Scientist: The target is a low-complexity protein from Comamonadaceae.

Target sequence: MSAELLSLGAGLGETFEAQDFSGGHYAKAFLGGGIFTRCNWGGADLREADAREAVFDQCDLGGALFAGVNLRHAVFNRCKLDHADFRGANLHATTFNECDLTHAQFGDAWMGMAKLHACVLDHAGMQRVQFDATLLSKCRLIDVNADQSRWTHTVVSECDLDQMTWMGAPMTRVVFSNVSLRNKHFGGGNYASCQFSRADLSGSSFAGAHLAQCNFQGSTLDGCDFSEVDAPHAVFCEVAGESVRFGKARLHQALFTQAALPGANFAAAHLHQCHFAQARLPRALFVQADCTYVDFKHADLQGADLRDAKLFRTAFHGALLQDAQITDRTQALGTDADLARAEQWAPA

Starting minibinder: MSEKEIFDLGDFIIFILKDKENGKGLEAQVWPEDNEAYVSSPRDPVKEYDDVEYEEEDGKHYLKFKNDEDEIIIEVDEDDVEIRR

The two are predicted to dock like this:
């Protein structure tokens, strides 16, 4: 079918069923509003085409060339798109549902408001992609390269991220939900207001990262490195982990309520106004930490090392301090007698 | 399985909703402060709405989206999702 006939039909919202467009020359063609069901587009040249609002349902588009295409509001449902080339494409509000995107190339694509649901993207290239208000759900993203991408207001839920990389990719207001983030590299990056709640982050490094207002509540942090992070107002409530490092971290007003961090290293950390109420911190290191206004009420600090820590108005009410090493407690707060009486009251 | 997921990212909220009886899904991307919403389903292009009401109280969500052509009302609570067009 000629590009002219195709463009006319598509412009009228015509439905094309079981047509063979494979290998066709449709560069810069107009496909807007066209509906294509079970069509063959394998290897077709659609570079710089206008395919706004087009619908591809159960099509074979393997190896199709979409570089520079306009796919705003387009839909791909149950399509084969392996090795498809979307480099520099406009994928604003584009939907990919149950597609095979194995080895697809998205370098430099715009994905604002895009949705990828139940897709296979193994070995896809996503370098320098802009994710903005993007949803990735139930996708397989094994060995995907998203280096130098930019992430804002984006959700990654129930995806397999094994071997996925995002080196040099800043993230603001990104949610990772029901994913494994083990052994990931976040070091030196900018991750403002991101949510890692109840994630498995074991072995991951955030060394030197900016983590303002990030939420790690309930996460597993075994072996994580948060050394030298800048993480004001970050939430670490109910986290758990062995050998977690926070050396020299800046954690102003961070929350660690009920965290389980035995042996954690907070040496030389800046902990102004942090909350560690009911945290389990046996043998944790706070050597030379600034604990000004820190709340350790009912924390387990047995065997903790607080030598040379700054303890100005640090609260130790109900804390377990057996075998803790403390240089000078004279500026700390002691047991609050009124609170102790209230905590022991029980009705008959 | 009921599939309702709500991701609140502050000034942007994603609702992923599925009608249990007919299996049809709806995704709404909502920018309450900007009075914008974007609604999609798996087989249809995204529809844009420029008159948005969003209220949340005690885990219950009320959404009303309007444009020149149609109106969608969505009510979500702990057990139910109701979508009216």

All structures and effects on binding here are computed, and none has been tested experimentally.

Where does the Y38->V mutant stand relative to the starting design, our baseline?

Colleague: Behind it in predicted binding. The binder's Y38, on strand 4, rests against target M113. With valine, the binder has no reliable modeled position, perhaps because the short side chain cannot reach that methionine.

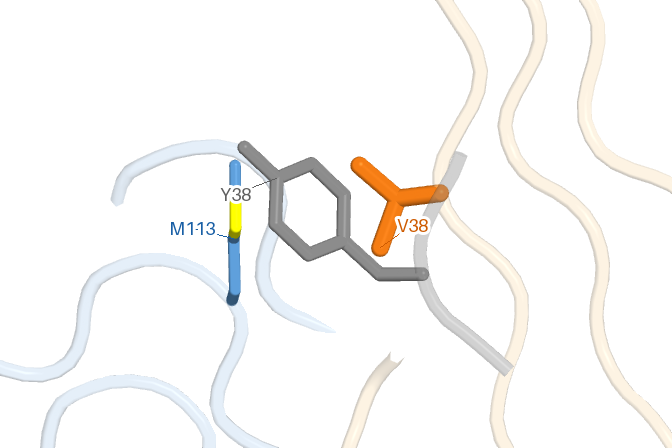
Y38->V beside target M113, with the old side chain gray, the new one orange and target residues blue. The close-ups each come from a single predicted structure, whose polar contacts are dashed; the text follows the consensus of the predictions, so the two can differ.

Scientist: If the binder carried E27->F, would binding get stronger?

Colleague: Yes, it is predicted to get much stronger, and this becomes the baseline. On strand 3, glutamate forms a salt bridge with target K115 and touches L135. Phenylalanine gives up the bridge but lies against both residues and adds target H117. Elsewhere, binder F7, I14 and Q29 gain contacts, while S40 loses its hydrogen bond to target K115. A ring covering the leucine, histidine and lysine's carbon chain seems worth more than the charge pair.

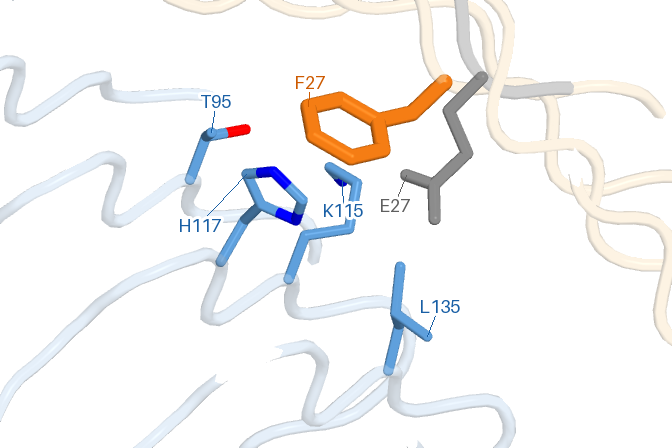
E27->F among target T95, K115, H117 and L135.

Scientist: With Q29->Y, S40->A and P42->H, does the binder become less sticky?

Colleague: Yes, far less by prediction, with no dependable bound arrangement. In the baseline, Q29 on strand 3 hydrogen bonds to target K115 and the backbone of M113 and A133. Binder S40 grazes target T95 and K115, and loop residue P42 meets target N97. Larger rings might crowd these sites, but no single mutation can be blamed.

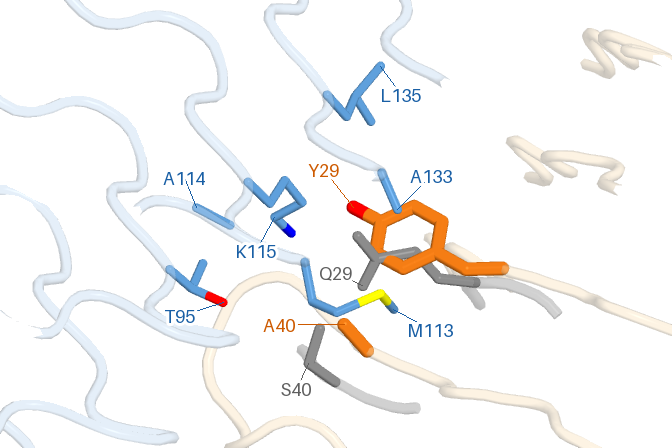
Q29->Y and S40->A near target T95, M113, K115 and A133.

Scientist: How does the mutant with I16->L and W31->N compare with the baseline?

Colleague: It is predicted to fall far behind. On strand 2, the binder's residue 16 shifts from target L135 to H117. On strand 3, tryptophan leans on target H153, whereas asparagine finds no lasting partner. Binder I14 and Q29 also lose contact with target V155 and M113, respectively. Losing the broad ring is a plausible cause, though the mutations come together.

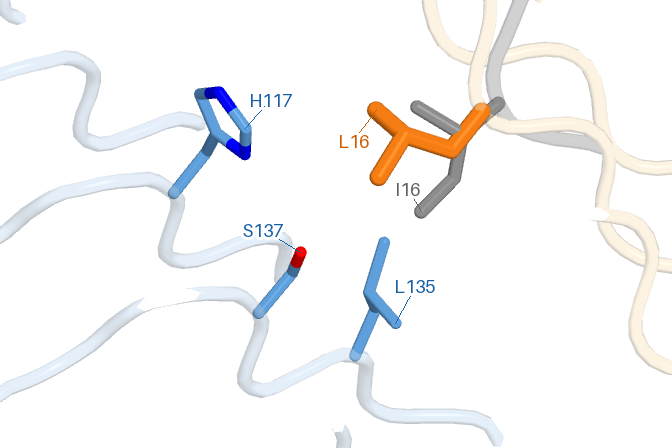
I16->L beside target H117, L135 and S137.

Scientist: Would Y38->L, P45->E and E48->A strengthen binding?

Colleague: No, it is expected to weaken greatly, and the binder's placement becomes uncertain. Baseline Y38 hydrogen bonds to target H92, and E48 on strand 5 pairs with target R72 and H73. Neither replacement side chain can make those polar bonds. The binder's loop residue P45 lies against target E53 and V55, so glutamate there might also be repelled.

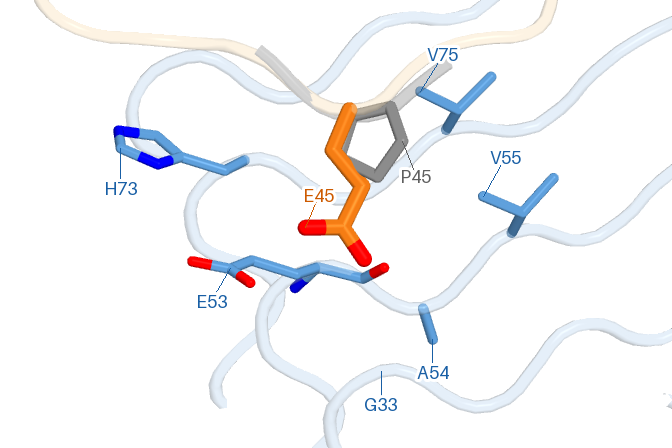
P45->E laid onto the baseline's pose, near target E53, V55, H73 and V75.

Scientist: Do L9->F and D44->E make the binder less sticky?

Colleague: Yes, less sticky in the predictions. Both sit in binder loops. Phenylalanine keeps leucine's contacts with target H153, V155 and V175 and adds R173, while either acid at 44 only skims the target. However, binder D11 and W31 lose their hold on target H153. With other contacts gained too, the structures offer no clear explanation.

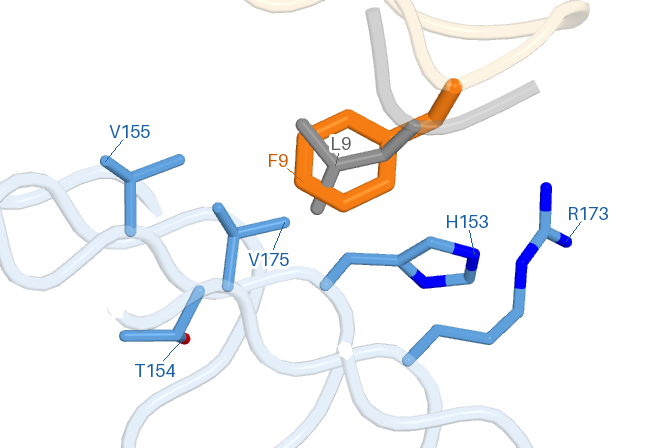
L9->F among target H153, V155, R173 and V175.

Scientist: Where do F27->L and R43->G leave the binder?

Colleague: Far behind the baseline in computed binding. Leucine still touches target K115 and L135 but misses H117. Glycine removes the binder loop's salt bridge to target D57 and most of its contact with N77. Either loss could matter, as could the extra flexibility of glycine.

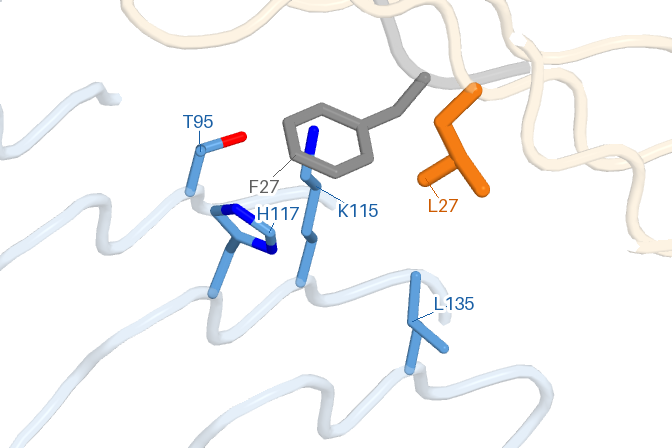
F27->L among target T95, K115, H117 and L135.

Scientist: If it carried I16->W, S40->W and E48->K, would it bind more tightly?

Colleague: No, predicted binding weakens sharply, and no trustworthy pose emerges. Baseline I16 touches target L135, and binder S40 lies near target T95 and K115, where tryptophans may not fit. Lysine at 48 replaces the partner of target R72 with a like charge. These possible costs cannot be separated.

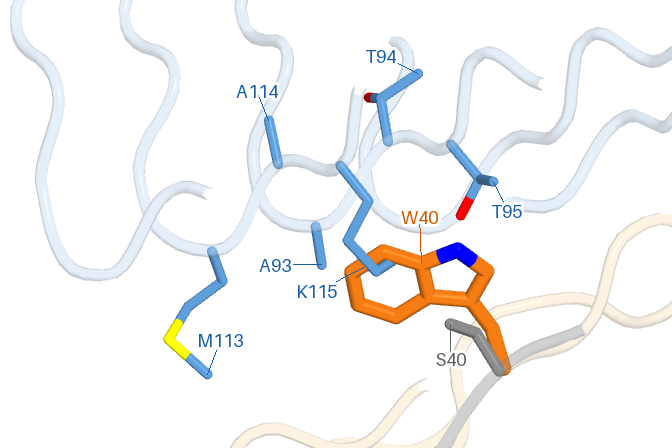
S40->W laid onto the baseline's pose, near target A93, T95, M113 and K115.

Scientist: Is the mutant with I16->L and S41->T less sticky?

Colleague: No, it is predicted to be stickier and becomes the baseline. Leucine trades packing against target L135 for a light brush with H117 and S137. Binder loop residue 41 goes from grazing target V75 to grazing T95, and binder P45 picks up target V75. These small shifts hardly explain the gain. Since I16->L is tolerated here, W31->N looks the likelier cause of the earlier drop.

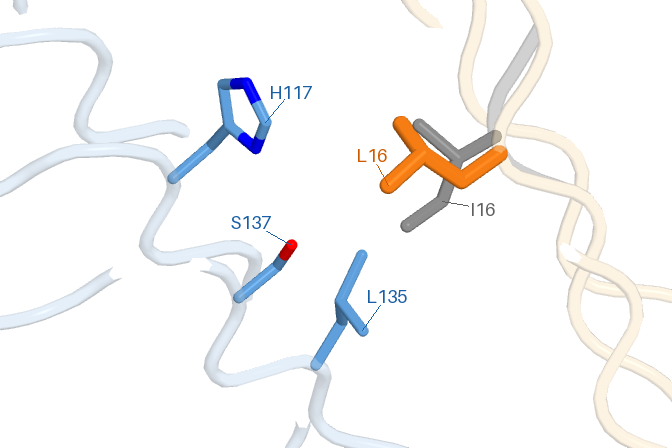
I16->L near target H117, L135 and S137.

Scientist: Where does the mutant with F7->I and D8->N stand?

Colleague: Far behind in the predictions, without a convincing docked position. Both are on binder strand 1, where F7 covers target V155 and S157 and D8 scarcely reaches target Q195. I suspect the lost ring, although the lost charge may contribute.

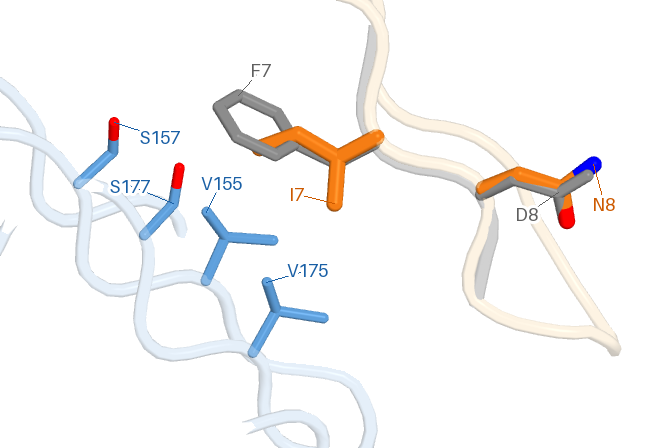
F7->I and D8->N laid onto the baseline's pose, near target V155, S157, V175 and S177.

Scientist: Would binding get stronger with S40->A, R43->N and V46->L?

Colleague: No, it is expected to be much weaker, and the binder cannot be placed reliably. Asparagine is shorter than arginine and uncharged, so it cannot keep the salt bridge to target D57. In the same binder loop, V46 nestles against target H73 and A93, where leucine may be too long. Alanine removes the hydroxyl at 40. Each mutation's share is unknown.

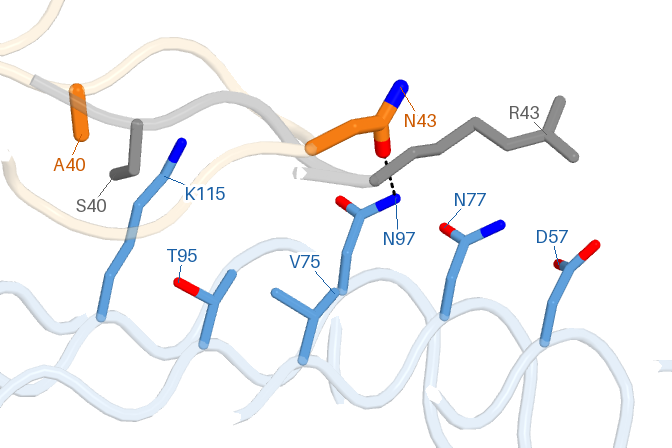
R43->N and S40->A near target D57, N77, T95 and K115.

Scientist: With I14->V, L16->I and G25->L, does the binder lose stickiness?

Colleague: No, its predicted stickiness rises, and all three enter the baseline. Valine on strand 2 keeps the contacts with target L135 and V155, and the restored isoleucine regains L135. On strand 3, leucine reaches target H117, where glycine has no stable contact. Binder F7 also gains target S177, while binder R43 loses target N77. Wider nonpolar coverage probably helps, but the credit belongs to the set.

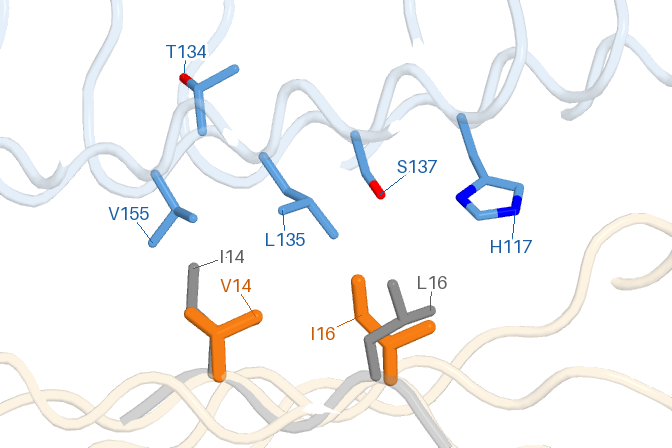
I14->V and L16->I near target H117, L135, S137 and V155.

Scientist: How does Q29->Y alone compare with this baseline?

Colleague: It trails in predicted binding. Tyrosine keeps the hydrogen bond to target A133 and adds backbone bonds to A114 and L135, but loses glutamine's bonds to M113 and K115. Binder V14 also comes away from target L135 and V155, and binder D11 loses its bond to target H153. The bigger side chain may fit at the expense of neighboring contacts.

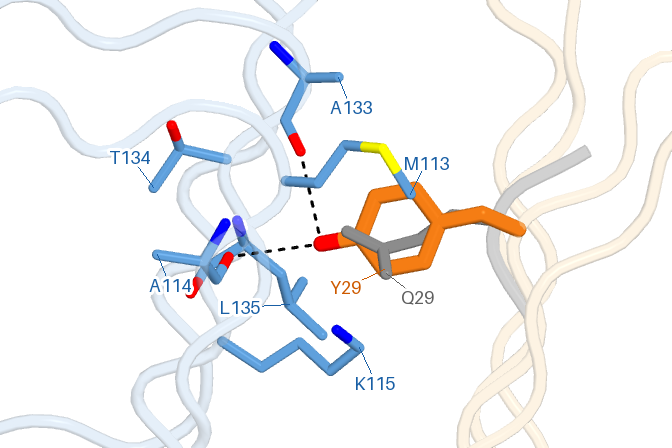
Q29->Y among target M113, A114, K115, A133 and L135.

Scientist: Would F12->Y together with Q29->Y strengthen binding?

Colleague: No, modeled binding weakens greatly. On strand 2, either ring at 12 contacts target A133 and H153. Binder Y29 now makes no hydrogen bonds to the target, V14 again loses its packing, and W31 leaves target H153. The drop exceeds that of Q29->Y alone, suggesting the added hydroxyl at 12 is unwelcome, at least in this pairing.

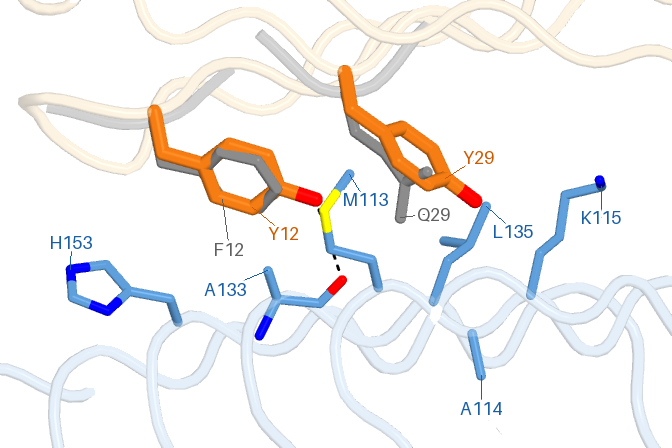
Q29->Y and F12->Y near target M113, K115, A133 and H153.

Scientist: Does the binder become less sticky with L9->S and F12->N?

Colleague: Yes, it is predicted to be far less sticky. Serine retains target H153 but loses V155 and V175, while asparagine only brushes target A133 and H153. Binder Q29 and Y38 also lose hydrogen bonds. Small polar side chains probably leave this largely nonpolar patch poorly covered.

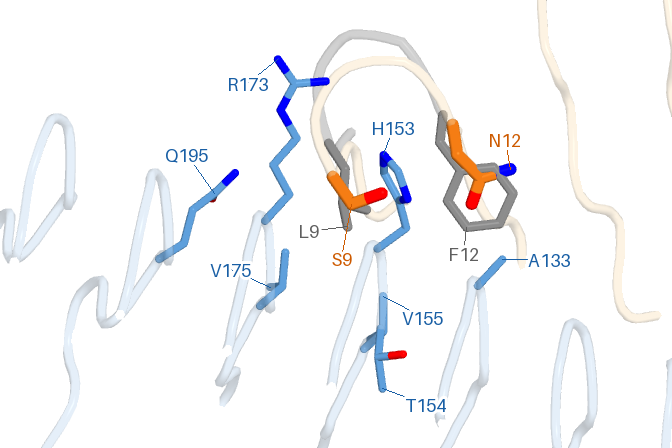
L9->S and F12->N near target A133, H153, V155 and V175.

Scientist: Which design is best overall?

Colleague: The one carrying I14->V, G25->L, E27->F and S41->T. It is predicted to bind far better than the start, with a confidently modeled interface.

Its sequence: MSEKEIFDLGDFIVFILKDKENGKLLFAQVWPEDNEAYVSTPRDPVKEYDDVEYEEEDGKHYLKFKNDEDEIIIEVDEDDVEIRR

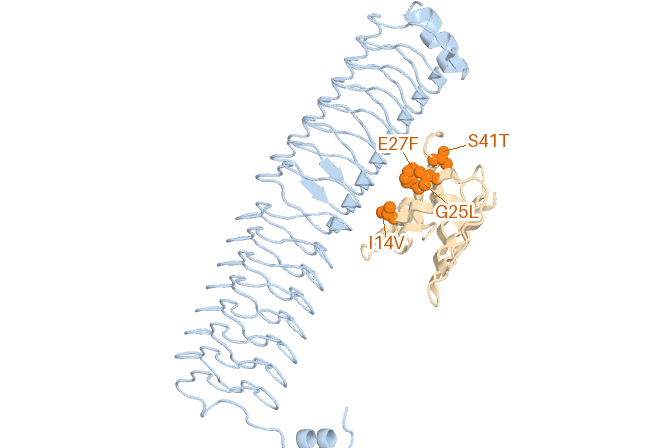
The final complex, with the target pale blue, the binder pale orange and side chains that differ from the start as orange spheres.

Scientist: What does this target want from a binder?

Colleague: The predictions favor nonpolar side chains across its strands, most clearly phenylalanine at binder position 27 against target K115, H117 and L135, flanked by aliphatic residues at binder 14, 16 and 25. Single mutations also favor glutamine over tyrosine at 29 and tyrosine over valine at 38, both beside target M113.

Less directly, the combined mutants support keeping binder F7, L9, F12 and W31 around target H153, V155 and V175. They also support a positive R43 facing target D57, compact P45 and V46 in the binder's loop, and an acidic E48 near target R72 and H73.

The predictions disfavor shrinking the aromatic contacts, making the hydrophobic ones polar, removing or reversing the charges at 43 and 48, and adding bulk that gains local contacts while unsettling its neighbors.